Client: The target is the cell division protein FtsQ/DivIB from Cellulomonas, possibly just one domain of it: EGVQVGRADAPPDGLPAVDVPVGDERTLTAVLRVLEQLPPDLLGQVQSVAARTQDTVTMQLRDGPQVDWGSADETPLKVAVLGALRAAPEAAGASVLDVSAPRMPITR

The starting design is an 89-residue minibinder: SNYSLELEFDKKTYKAKVKLYDKNGNEIPLEEIEAEVSKLGKSFILILRKKDKDGKWYTFVFLIDSNGKVLFAQLVDPDDDVFTLIFKN

The two are predicted to dock like this:
């Protein structure tokens, strides 16, 4: 079975919980590639990261929205676009920020 | 900051004039390759992708309000580092 359950009750150490299928090395690699490219301030705001496939990475921000990241491709651009969405009053009430297509971000 | 900029945005055409400067104040000449605009309520997200003379990519992300004021500005440089832009003027 390729299912793994992350533990949110582990002692806090400033690292996000990661939930990817057990044994799915491609998906784990994609998640790690995203996380290693996040600026420290953003990484500290990530409560958890989940991915069902290498192209469906999602993040839950601490006391904030879910972010639909997609793949690890263009992560530096996606970071900048996320920053713009979070700075926008028009997106303040959104429960999901979708930057998976960073040139056409979506709020829901 | 490693970079500063001058930005002029025309909200009727969604066109921007950008001059980028390095940490020493020297202009980095750039050629615009593509521009994307997305409306977000009354605001706009503008993405500009530009190349220097060596073909290296610089990508700008701006959030601009309905009055043309820049609310957010970041640069992704050729090393994929993300910087907050400081306006030169």
């Amino acid at each position: 079975e390729g299912v793994q359950v992350g533990r949110a009750d582990a002692p806090p150490d400033g690292l996000p919980a990661v939930d990817v299928p057990v044994g799915d090395e491609r998906t784990l690699t994609a998640v790690l590639r995203v996380l290693e490219q996040l600026p420290p301030d953003l990484l500290g705001q990530v409560q958890s990261v989940a991915a069902r496939t290498q192209d469906t990475v999602t993040m839950q921000l601490r006391d904030g929205p879910q972010v639909d990241w997609g793949s690890a491709d263009e992560t530096p651009l996606k970071v900048a676009v996320l920053g713009a969405l979070r700075a926008a009053p028009e997106a303040a009430g959104a429960s999901v920020l979708d930057v998976s297509a960073p040139r056409m971000p979506i709020t829901r | 900051s490693n970079y500063s900029l001058e930005l002029e945005f025309d909200k009727k055409t969604y066109k921007a004039k950008v001059k980028l400067y390095d940490k020493n104040g020297n202009e980095i000449p750039l050629e615009e390759i593509e521009a994307e605009v997305s409306k977000l309520g009354k605001s706009f997200i503008l993405i500009l992708r530009k190349k220097d003379k060596d073909g290296k990519w610089y990508t700008f992300v701006f959030l601009i309000d309905s009055n043309g004021k820049v609310l957010f500005a970041q640069l992704v440089d050729p090393d994929d580092d993300v910087f907050t832009l400081i306006f030169k003027n």

How does it sit?

Consultant: Every structure here, and every gain, loss or tie, is calculated rather than measured. The binder lays a sheet across a target helix. Binder I45, I47, V61, L63 and F72 cover the target's nonpolar stretch from L77 to A88, while binder V76, D80 and V82 gather around target P76. Binder S43 hydrogen-bonds to target E90, and binder E36, S38 and R49 lie by R103 in a target loop.

Client: What do the binder substitutions I45→L and L63→I do?

Consultant: This mutant is predicted to bind far worse. I45 lay against target A84 and L85, and L63 against target A87 and A88; now no reliable placement emerges. Both swaps only move a branch, so shape may matter as much as greasiness.

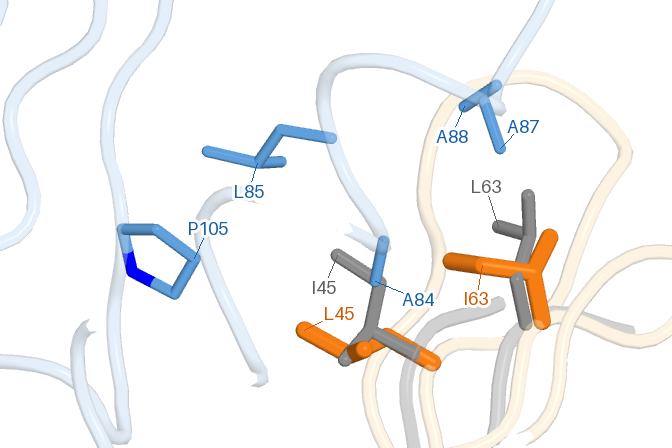
I45→L and L63→I by target A84, L85, A87, A88 and P105, with old side chains gray, new ones orange and target residues blue. These views use one predicted model apiece and draw its polar contacts as dashes; the text counts only contacts that most of the models share.

Client: And K15→T with K39→L?

Consultant: Predicted affinity is essentially unchanged. Neither position, in strands 2 and 3, holds a lasting contact with the target before or after. The starting sequence remains the working design.

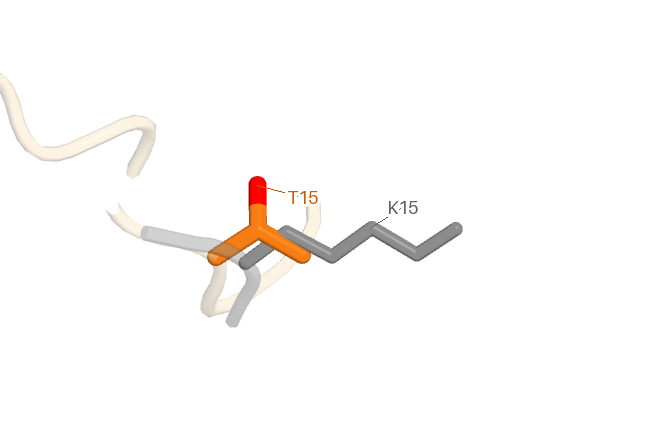
K15→T, with no target residue near enough to show.

Client: What about E34→W with D80→G?

Consultant: The pair is predicted to weaken binding. Tryptophan rests on target R103, which E34 only grazed, but binder E36 loses that contact. Glycine keeps little of D80's hold on target P76, though binder V82 gains target A80. Losing a side chain and an acid near arginine may outweigh the new packing.

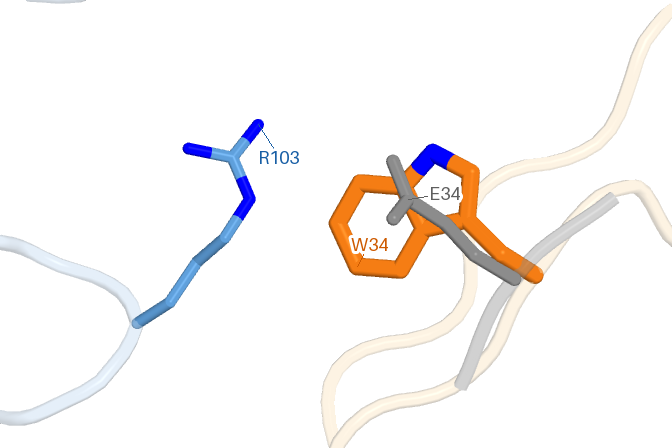
E34→W beside target R103.

Client: S38→F and L63→K?

Consultant: Predicted affinity decreases sharply, and the binder finds no dependable position. Phenylalanine cannot make serine's side-chain hydrogen bond to the backbone of target R103, and lysine brings charge to where leucine covered target alanines. Either could be responsible.

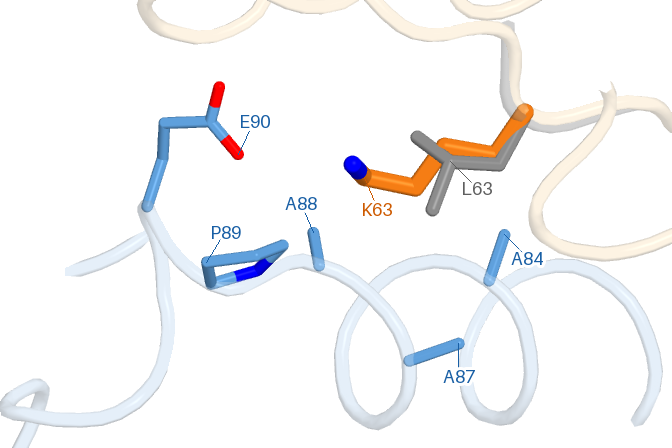
L63→K, overlaid on the earlier pose, by target A84, A87, A88, P89 and E90.

Client: How does F72→Y with D80→Y fare?

Consultant: It is expected to reduce affinity greatly. Y72 still covers target G83, A84 and A87, and Y80 still meets target P76, so the contacts leave the drop unexplained. A hydroxyl may be unwelcome on that nonpolar patch.

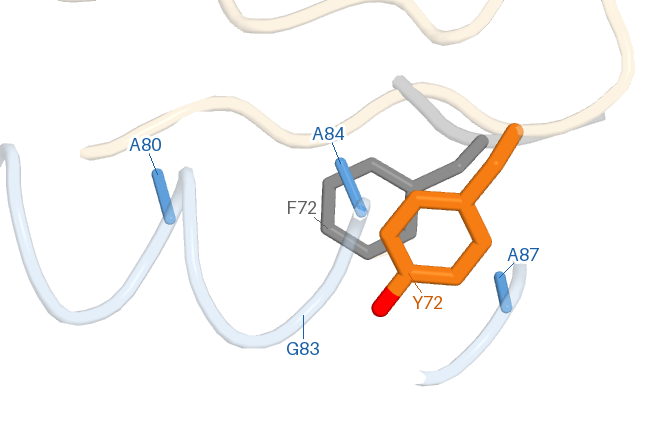
F72→Y by target A80, G83, A84 and A87.

Client: And D80→Y with S38→A?

Consultant: This mutant is predicted to bind much worse. Alanine touches target R103 without serine's hydrogen bond, and tyrosine reaches target Q37 as well as P76. Binder E36 gains a salt bridge to R103, but binder I45, I47 and V61 lose target L85, R103 and V81 respectively, suggesting a shift away from the central packing.

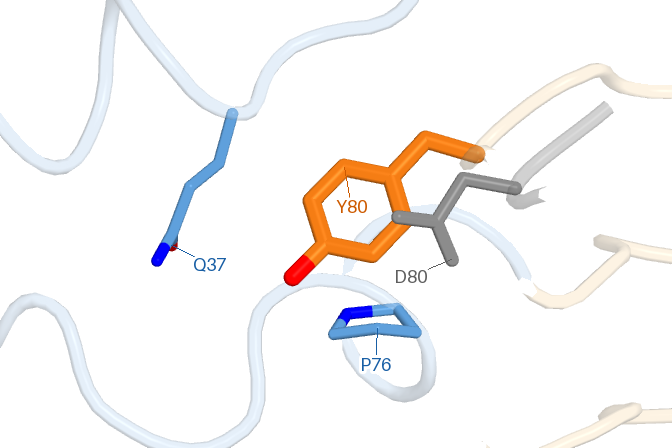
D80→Y by target Q37 and P76, with the old binder overlaid on the new pose.

Client: What about L5→V with E36→D?

Consultant: Predicted affinity increases, and this becomes the working design. Position 5, in strand 1, has no regular target partner, and D36 lies against target R103 as E36 did. The shorter acid may fit better, but the contacts don't show why: binder I45 even loses target A84, I47 loses target L77, and S43 loses its backbone hydrogen bond to target E90.

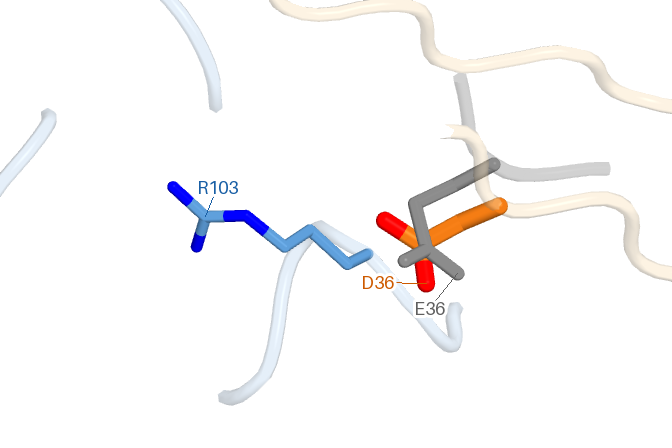
E36→D beside target R103.

Client: K42→N with F72→Y?

Consultant: These are predicted to weaken binding severely. Loop position 42 only brushes target E90 either way, though a favorable charge is gone. F72 in the working design also reaches target A80, which tyrosine loses. The recurring tyrosine is suspect, but not tested alone.

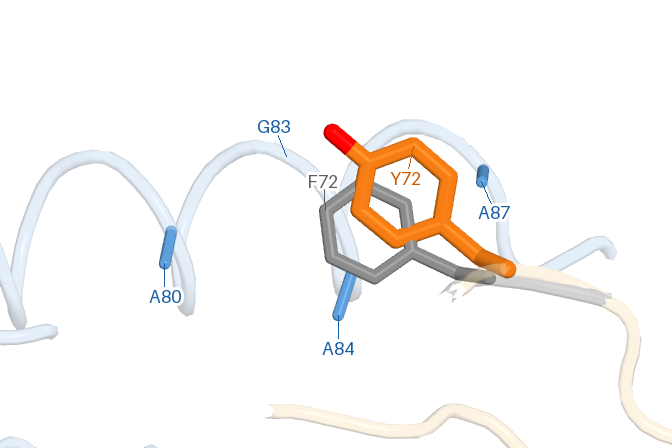
F72→Y near target A80, G83, A84 and A87.

Client: V61→L with F72→M?

Consultant: Predicted affinity decreases steeply. Leucine keeps valine's partners, target A80 and V81, and binder T59 gains target L77, but methionine loses target A80 and A87. A flexible chain probably covers this flat patch less well than a ring.

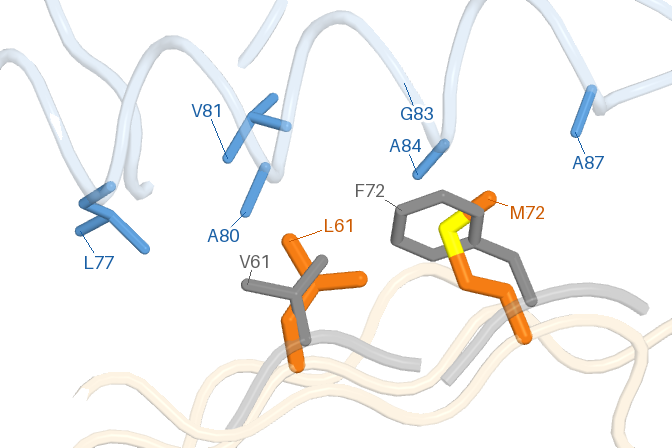
F72→M and V61→L by target L77, A80, V81, G83, A84 and A87.

Client: L71→A with V76→F?

Consultant: The mutant is predicted to bind worse. Alanine gives up leucine's faint contact with target P89, while phenylalanine extends from target P76 to A80. Binder I45 and I47 regain target A84 and L77, but V61 loses target V81 and D80 loses P76. The ring may displace its neighbors.

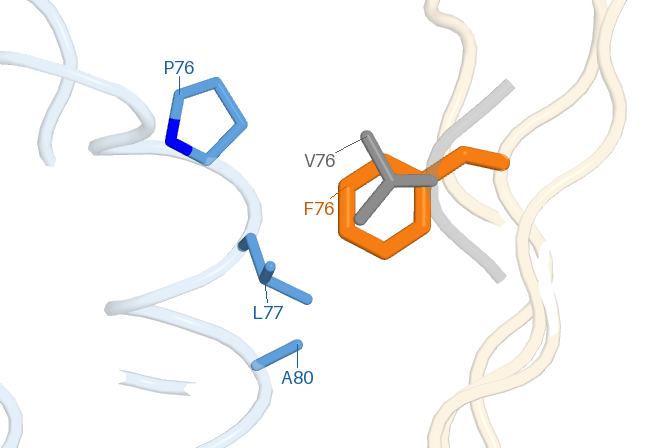
V76→F by target P76, L77 and A80.

Client: What happens with K42→A and V61→I?

Consultant: They are expected to reduce affinity substantially. Position 42 stays at the fringe of target E90, and isoleucine adds target L77 to A80 and V81, so no lost contact explains it. Crowding at 61 or the missing lysine charge could, and either fits the earlier mutants at these positions.

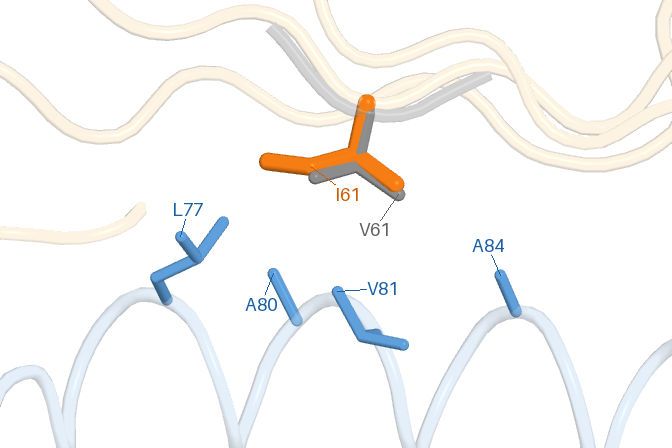
V61→I by target L77, A80, V81 and A84.

Client: L63→W with D80→Q?

Consultant: The combination is predicted to bind far worse, with no trustworthy arrangement of the complex. Tryptophan may be too bulky for leucine's place on target A87 and A88, though replacing the aspartate at target P76 could contribute.

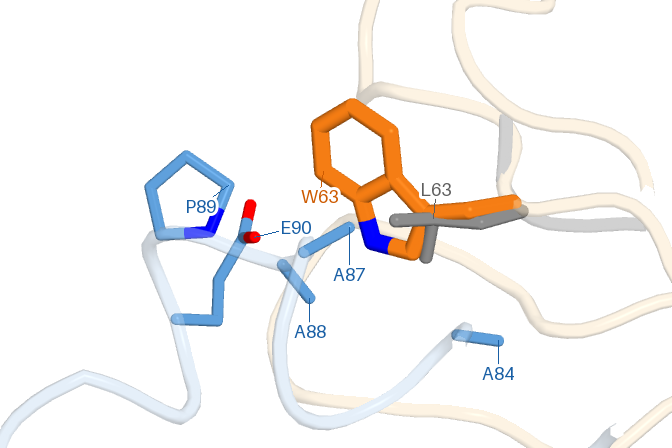
L63→W by target A84, A87, A88, P89 and E90.

Client: S38→T with K88→L?

Consultant: This pair is predicted to strengthen binding and joins the working design. S38 had by now only skimmed target R103, M104 and P105; threonine settles against P105. Its extra methyl plausibly suits the proline ring, and its branching suits a strand. Binder loop position 88 stays off the interface, although an indirect effect is possible.

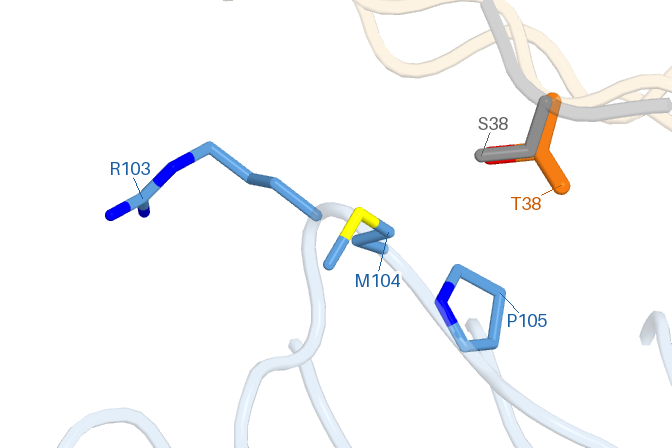
S38→T by target R103, M104 and P105.

Client: L40→V with D80→S?

Consultant: Predicted affinity decreases. L40 pressed against target E90, whereas valine makes only glancing contact with target L85, A88, E90 and A91, perhaps being too short. Serine keeps target P76 but drops the charge.

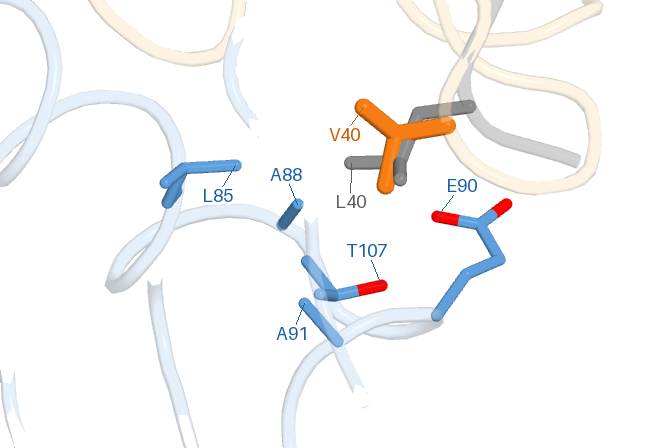
L40→V by target L85, A88, E90, A91 and T107.

Client: D36→F with L63→I?

Consultant: These are predicted to weaken binding drastically, leaving the placement uncertain. An acid beside target R103 disappears, and isoleucine again branches close to the backbone where leucine reached target A87 and A88. Both are plausible causes.

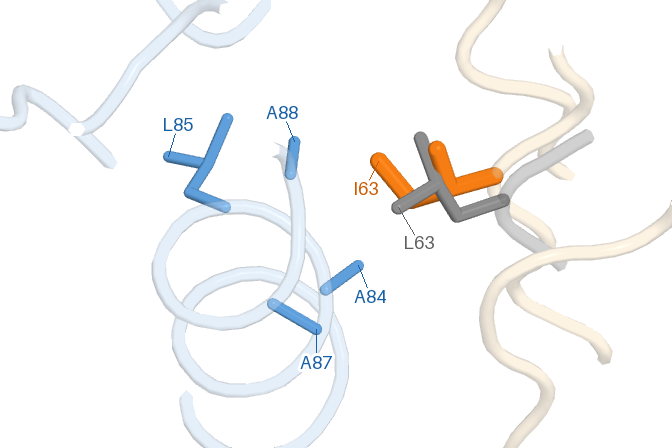
L63→I by target A84, L85, A87 and A88.

Client: L40→A with I45→S?

Consultant: This mutant is predicted to bind much worse, and no convincing complex forms. L40 met target E90 and I45 met target L85. Shrinking both, and making one polar, probably hollows out that side of the interface.

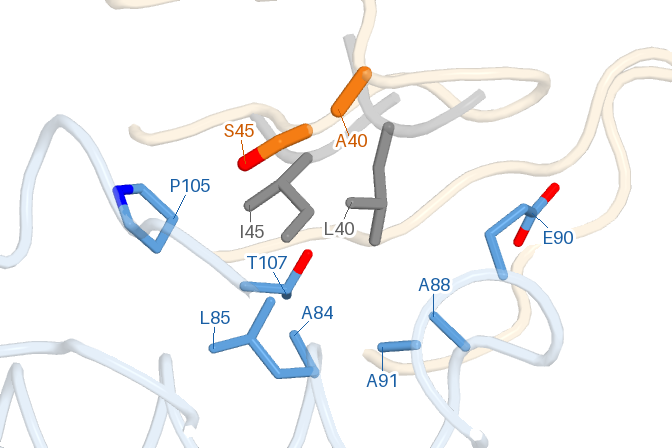
L40→A and I45→S, overlaid on the earlier pose, by target A84, L85, A88, E90, A91, P105 and T107.

Client: F72→W with Q74→K?

Consultant: They are expected to reduce affinity. Tryptophan keeps target G83, A84 and A87 but loses A80. Lysine now leans on A80, which glutamine hardly reached, and binder L63 gains target A84. A charged chain may be poor compensation for phenylalanine's cover.

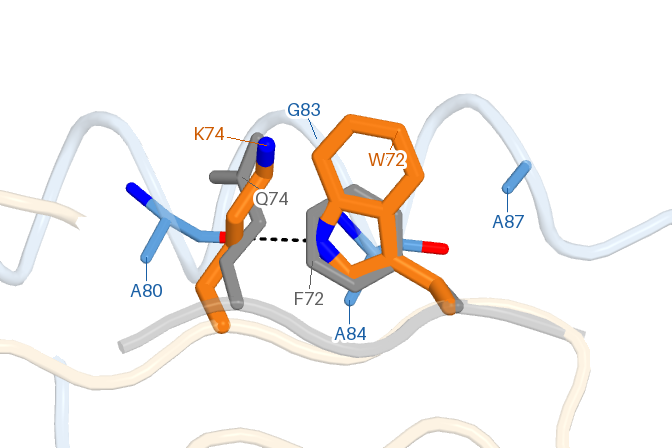
F72→W and Q74→K by target A80, G83, A84 and A87.

Client: Which design comes out best?

Consultant: The one carrying L5→V, E36→D, S38→T and K88→L, predicted to bind far better than the start, with a confidently modelled interface: SNYSVELEFDKKTYKAKVKLYDKNGNEIPLEEIEADVTKLGKSFILILRKKDKDGKWYTFVFLIDSNGKVLFAQLVDPDDDVFTLIFLN

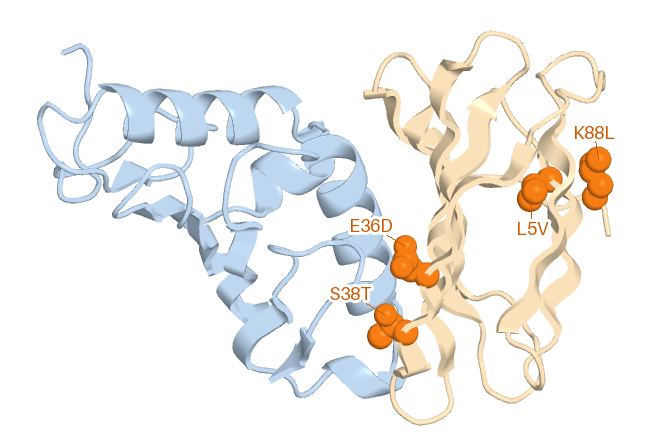
The final complex, with the target pale blue, the binder pale orange and side chains that differ from the start as orange spheres.

Client: So what does this target want?

Consultant: The predictions favor closely fitted nonpolar side chains along its helix: binder V61 on target A80 and V81, I45 on target L85, L63 on target A87 and A88, and F72 spanning target A80 to A87. Around target P76 they favor binder V76, V82 and D80, and at target E90, binder L40 and a hydrogen bond from S43.

At the target's loop they favor acids near R103, with binder D36 against it and E34 forming a salt bridge, plus binder T38 on P105.

They disfavor reshaping, enlarging or adding polarity to the central side chains, shortening L40, and replacing D80 or K42, even when contacts are gained. Because substitutions came in pairs, each single-position preference remains an inference.